Side-chain substitutions in a minibinder for glycine cleavage system H protein

The target is a bacterial glycine cleavage system H protein, the lipoyl carrier of that system. The site is mostly beta strand with some adjoining loop, and the binder is a helical minibinder of 65 residues.

Target sequence: MTNGALKISQDHVWVQTNGEGAQVGISDFAAEALGTIIYVELPEVGDEVTRGDSFAAVESGKASVELPAPISGHVLKVNEKLEDSPDLINQDTYGKGWIVVLEMKDATELDELMSKPDYDLFVAGAAEG

Starting binder: SLRARILRTKRSLIAVAPAYVAAGRTEERRRILRKEIAGFSEERQRKLLKLWDALVEYNKEELRQ

In silico complex, binder last:
Amino acid sequence: MTNGALKISQDHVWVQTNGEGAQVGISDFAAEALGTIIYVELPEVGDEVTRGDSFAAVESGKASVELPAPISGHVLKVNEKLEDSPDLINQDTYGKGWIVVLEMKDATELDELMSKPDYDLFVAGAAEG
Amino acid sequence: SLRARILRTKRSLIAVAPAYVAAGRTEERRRILRKEIAGFSEERQRKLLKLWDALVEYNKEELRQ
């Protein structure tokens, strides 16, 4: 069984599907911009999540950011390791830095997210502008 | 809104933490925070106090470097 393609929103929130649901985290670009993550506000298992609404928050020593949900669903799992090691988001952004696993309500919402190559162009354009 | 007030509180804590750490007055600021947030839910109060404690630890580490 292989993971689905990595998808990333314009709000820098990634999604990767697998056999257990949709893993969600923040992109390497966002993690770099924030600096060392010192605290994460996690949702609770069972919480309903609507695309565009905040599902979690991350804080660094210099910024606080609410994370808009890239897709709708409900929370299957939260990464409890982030309670003691929030900088896993910096250290292993697309691996151990996952924040939640969602049960997707509507998988077609993934079609509105960027592929990794498109996301890389998106952030390169934002950085030049 | 409640969301906007929470965000303003977080940003204020981030902004002031370096000065309070440098002055050694972080417990004074924590006590003030507790009064400021008394109107929020207990869960929200707990999260904001945890954020302050994390900011204090982060800024203490920054001073040592």

The site includes the target's Ile38, Tyr39, Glu41, Glu59, Ser64 and Glu66 on strands, and Gly61 and Lys62 in a loop. The binder faces it with helices 1 and 3. Every structure, gain, loss and neutral result here is a computational estimate rather than a measurement. Each mutant carries one substitution in the binder and is compared with the best design so far.

1. Computed for Leu51Trp: much weaker binding to the target. Leu51, on the binder's helix 3, rests against the target's Tyr39 and Glu59. With tryptophan there, the complex has no reliable predicted arrangement, so there are no new contacts to read. The indole ring may simply be too large for the space.

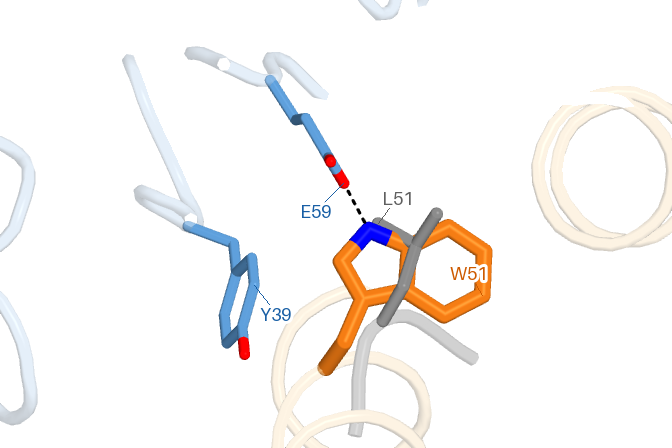
Leu51Trp beside the target's Tyr39 and Glu59, with the old side chain in gray, the new one in orange and target residues in blue. Each close-up shows one of several predicted models, with close polar atoms joined by dashes; the text goes by what most predictions agree on, which may be fewer bonds.

2. The binder is changed by Leu55Val, with no net effect on predicted binding. Both side chains touch the target's Ile38 from helix 3, so the smaller hydrophobic residue seems sufficient. Elsewhere, binder Arg11 gains a hydrogen bond to the backbone of target Ser64 and binder Ile14 reaches target Glu59, while binder Arg3 stops pressing against target Glu66. Leucine stays.

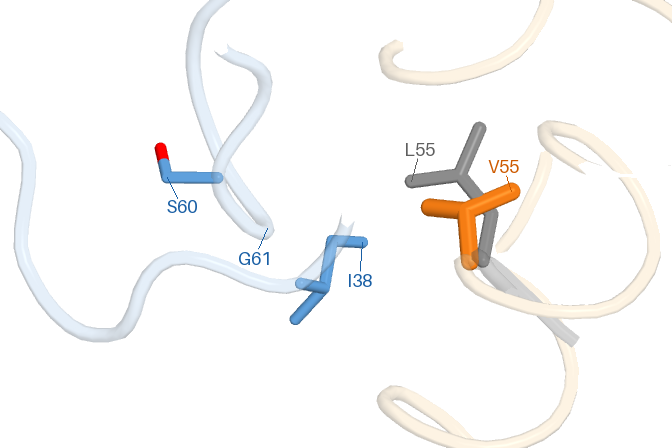
Leu55Val with the target's Ile38, Ser60 and Gly61.

3. Set against the best design so far, the Lys10Tyr mutant is far inferior in modelled binding. Lys10, on helix 1, forms salt bridges with the target's Glu41 and Glu59 and lies against Glu59 and Ser64. The mutant cannot be placed on the target with confidence. A neutral, rigid ring is probably a poor replacement for a flexible cation between carboxylates.

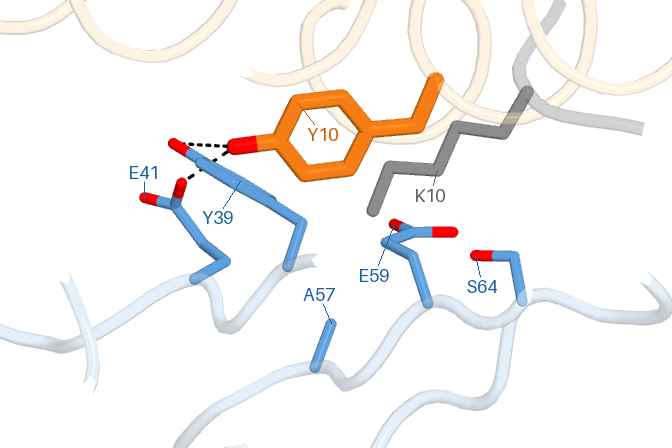
Lys10Tyr with the target's Tyr39, Glu41, Ala57, Glu59 and Ser64.

4. With Arg3Leu, predicted affinity worsens sharply. Arg3, near the start of helix 1, touches the target's Glu66 and forms a salt bridge with it, whereas the leucine version has no dependable binding geometry. Leucine cannot pair with a carboxylate, but this mutant alone cannot tell us whether the missing charge or the added hydrophobic group matters.

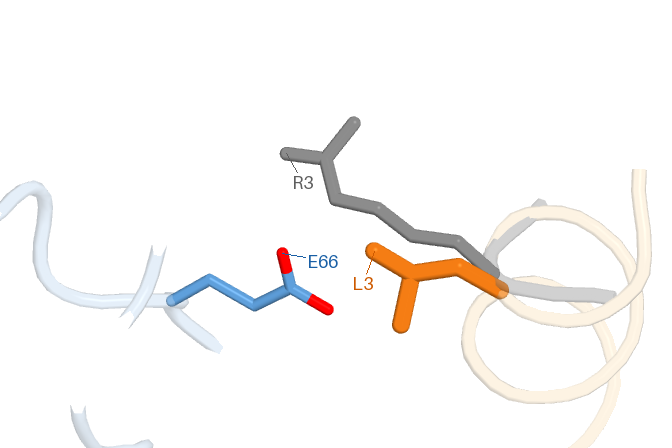
Arg3Leu laid onto the earlier design's pose, next to the target's Glu66.

5. When Leu51Asn is introduced, binding is predicted to decline. Leucine's contacts with the target's Tyr39 and Glu59 give way to an uncertain pose. Asparagine is close to leucine in size but polar. Together with the tryptophan result, this suggests that the position needs both hydrophobic character and moderate bulk.

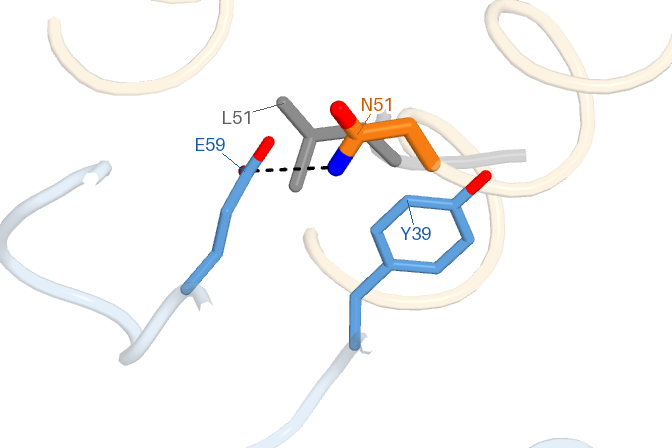
Leu51Asn with the target's Tyr39 and Glu59.

6. Computed for Arg3Glu: essentially unaltered binding. The salt bridge to the target's Glu66 is replaced by two negative charges close together, which would normally be unfavorable. The bridge therefore looks dispensable, and its loss cannot by itself account for the leucine result. This position may just prefer a polar residue, though the contacts do not explain the difference. Arginine is kept.

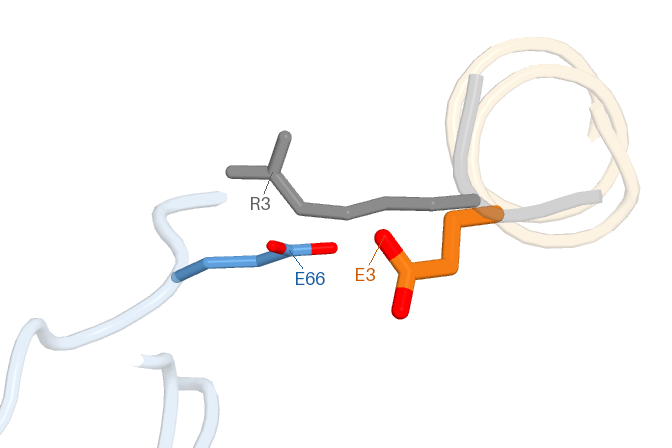
Arg3Glu next to the target's Glu66.

7. The binder is changed by Ile14Val, and predicted binding is impaired. Ile14, on helix 1, lies across the target's Lys62, Ala63 and Ser64, while valine reaches only Lys62. Binder Arg3 also loses its packing against target Glu66. Valine is just one methylene smaller, but that carbon appears to let isoleucine cover the stretch where the loop joins the strand.

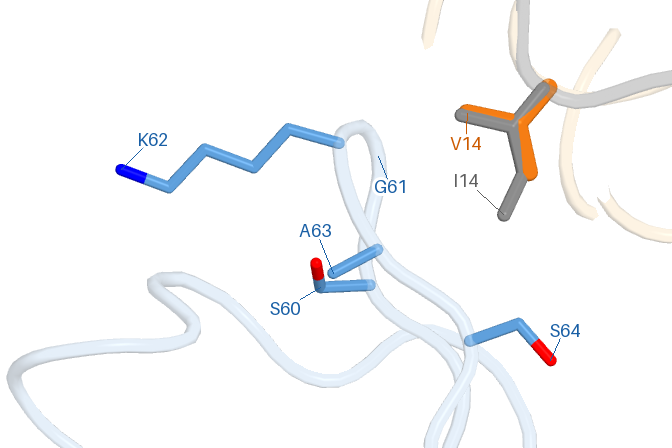
Ile14Val with the target's segment from Ser60 to Ser64.

8. The Arg44Ala mutant is inferior to the best design so far in computed binding. Arg44, on helix 3, makes a salt bridge with the target's Glu41, and alanine makes no lasting contact. On helix 1, Lys10 no longer lies against target Glu59, nor Arg3 against target Glu66. The lost charge pair is the likely cause, and it may help seat the rest of the binder.

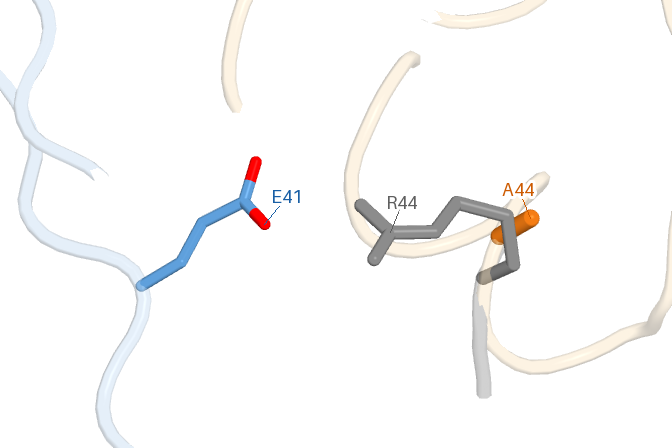
Arg44Ala near the target's Glu41.

9. With Arg44Lys, predicted affinity worsens. The positive charge is retained, yet the pose with its salt bridge to target Glu41 gives way to one that cannot be trusted. Charge alone is apparently not enough. Arginine reaches farther, and its flat guanidinium group can hydrogen bond to both oxygens of a carboxylate, either of which could matter here.

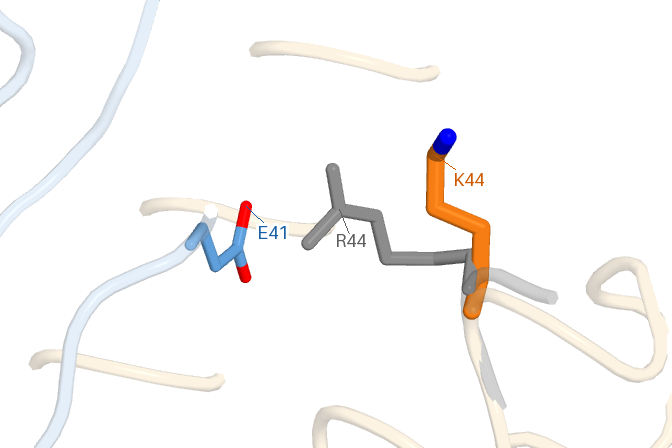
Arg44Lys near the target's Glu41.

10. When Tyr58His is introduced, predicted binding improves greatly. Tyr58, toward the end of helix 3, touches the target's Ile38 and Gly61, whereas histidine touches only Ile38. The smaller ring may sit more comfortably beside the loop, but the contacts offer no clear reason for so large a gain. This mutant becomes the best design so far, and His58 is carried forward.

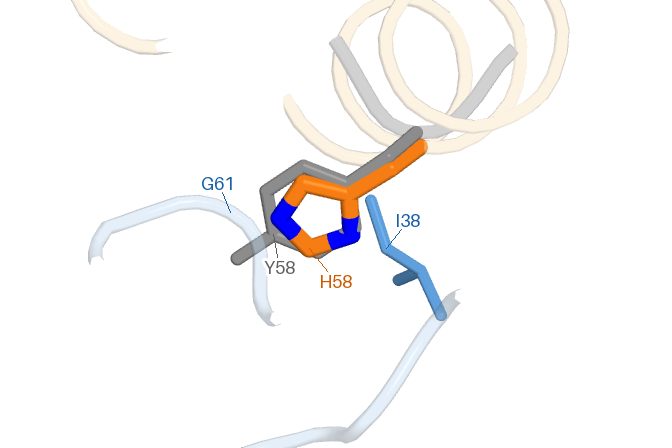
Tyr58His with the target's Ile38 and Gly61.

11. Computed for Arg44Ser, now alongside His58: much weaker binding. The salt bridge to target Glu41 disappears, and serine finds no steady partner. As with alanine, binder Lys10 also loses its packing against target Glu59. A hydroxyl on so short a side chain presumably cannot span the gap that arginine crosses.

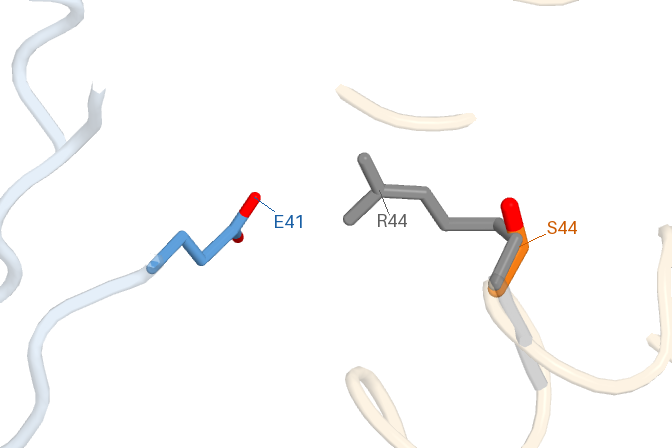
Arg44Ser near the target's Glu41.

12. The binder is changed by Ala54Leu, and predicted binding is enhanced. From helix 3, alanine touches only the target's Ile38, while leucine reaches both Ile38 and Tyr39. Covering more of this hydrophobic patch is the likely benefit. Binder Arg11 also gains the hydrogen bond to the backbone of target Ser64, although that bond appeared with Leu55Val without a net gain. Leu54 joins His58 in the best design so far.

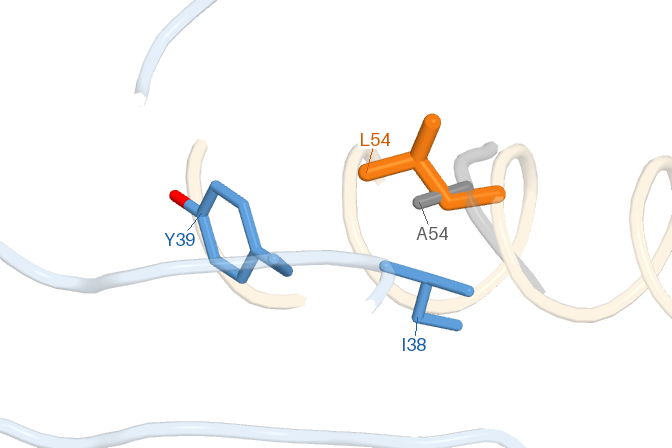
Ala54Leu with the target's Ile38 and Tyr39.

13. Against that design, the Ile14Tyr mutant is far inferior in modelled binding. Isoleucine's fit along the target's Lys62, Ala63 and Ser64 is replaced by a complex with no well-defined pose. If valine is too small to cover this stretch, tyrosine is probably too large to lie against it.

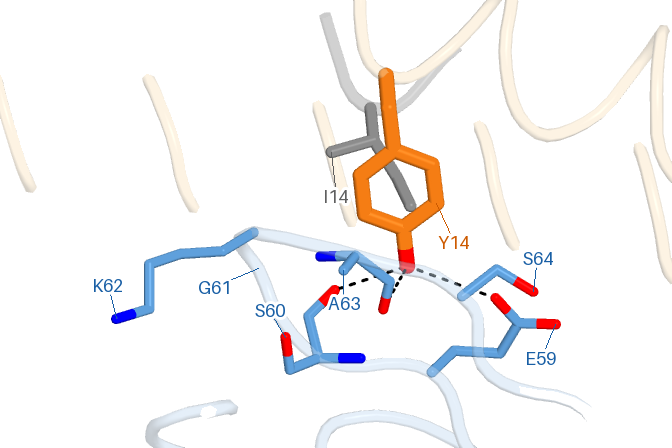
Ile14Tyr with the target's segment from Glu59 to Ser64.

14. With Arg44Asn, predicted affinity worsens markedly. Arginine's salt bridge to target Glu41 is gone, and asparagine holds no stable contact in its place. An amide can donate hydrogen bonds, but this one is short and uncharged. Like the alanine, lysine and serine mutants, it points to a need for arginine's combination of charge, reach and shape.

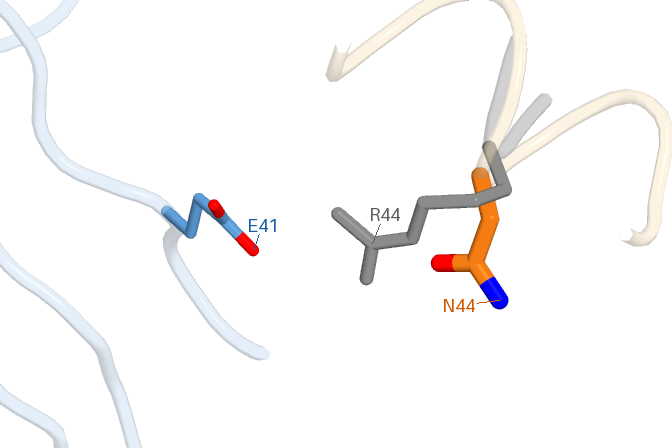
Arg44Asn near the target's Glu41.

15. When Lys10Tyr is introduced again, this time with Leu54 and His58 present, predicted binding declines steeply. Tyrosine cannot make lysine's salt bridges to the target's Glu41 and Glu59, and the pose is once more unreliable. The gains on helix 3 do not appear to compensate for this change on helix 1.

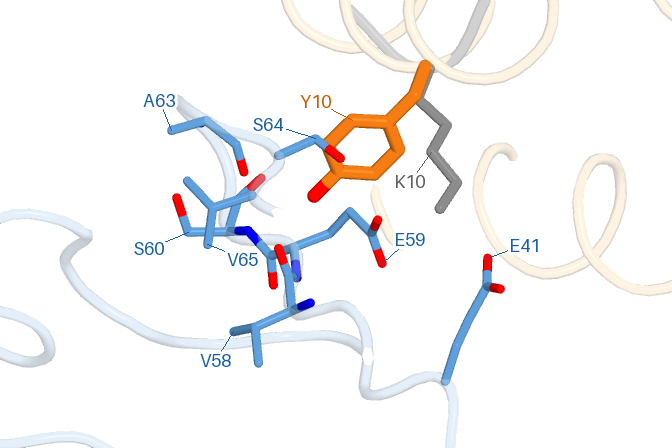
Lys10Tyr laid onto the earlier design's pose, with target residues including Glu41, Glu59 and Ser64.

16. Computed for Leu48Phe: about the same binding. Position 48 is on helix 3, but neither leucine nor phenylalanine makes a persistent contact with the target. The added ring seems to have nothing on the target to engage, and leucine is retained.

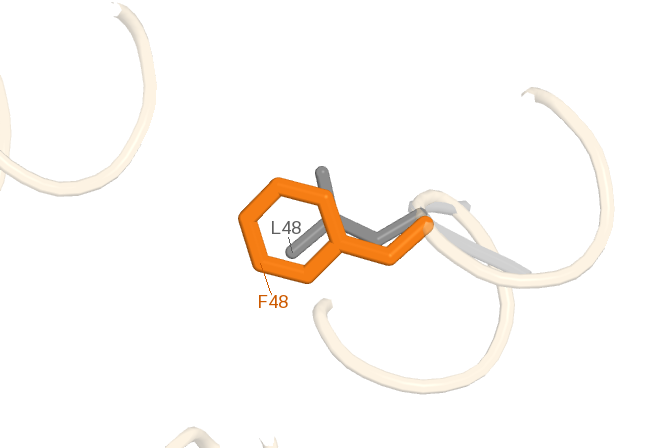
Leu48Phe, with no target residue close enough to be drawn.

The best design overall is the starting binder with Ala54Leu/Tyr58His. It is predicted to bind far better than the start, and its interface is modelled with confidence.

Final binder: SLRARILRTKRSLIAVAPAYVAAGRTEERRRILRKEIAGFSEERQRKLLKLWDLLVEHNKEELRQ

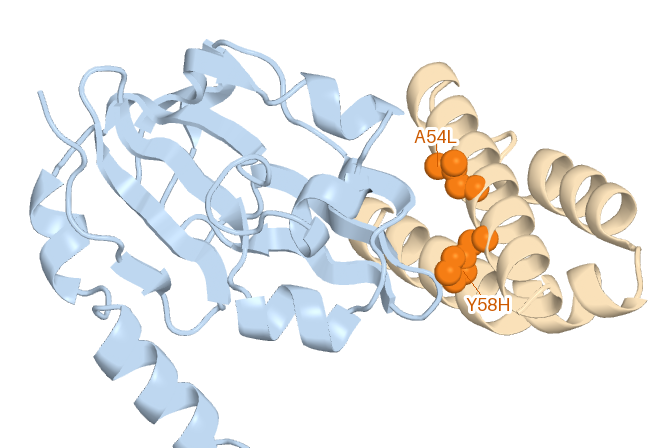
The whole final complex, with the target in pale blue, the binder in pale orange and the side chains changed by Ala54Leu/Tyr58His as orange spheres.

So what does this target want? At its acidic patch, the predictions favor binder Lys10 pairing with target Glu41 and Glu59, and binder Arg44 pairing with target Glu41. Avoid tyrosine at 10 and short, neutral residues at 44, where even lysine falls short.

Around the target's Ile38 and Tyr39, they favor medium-sized hydrophobic side chains on the binder: leucine at 51 rather than tryptophan or asparagine, leucine over alanine at 54, and leucine or valine at 55. At the edge of this patch, histidine is strongly preferred to tyrosine at binder position 58.

Along the target's Lys62 to Ser64, the predictions favor isoleucine at binder position 14 over both the smaller valine and the larger tyrosine. There is more freedom at binder position 3, which accepts arginine or glutamate but not leucine, and at 48, where phenylalanine makes no appreciable difference. Extra bulk is favored only at 54, where it extends a hydrophobic contact, and is best avoided at 10, 14 and 51.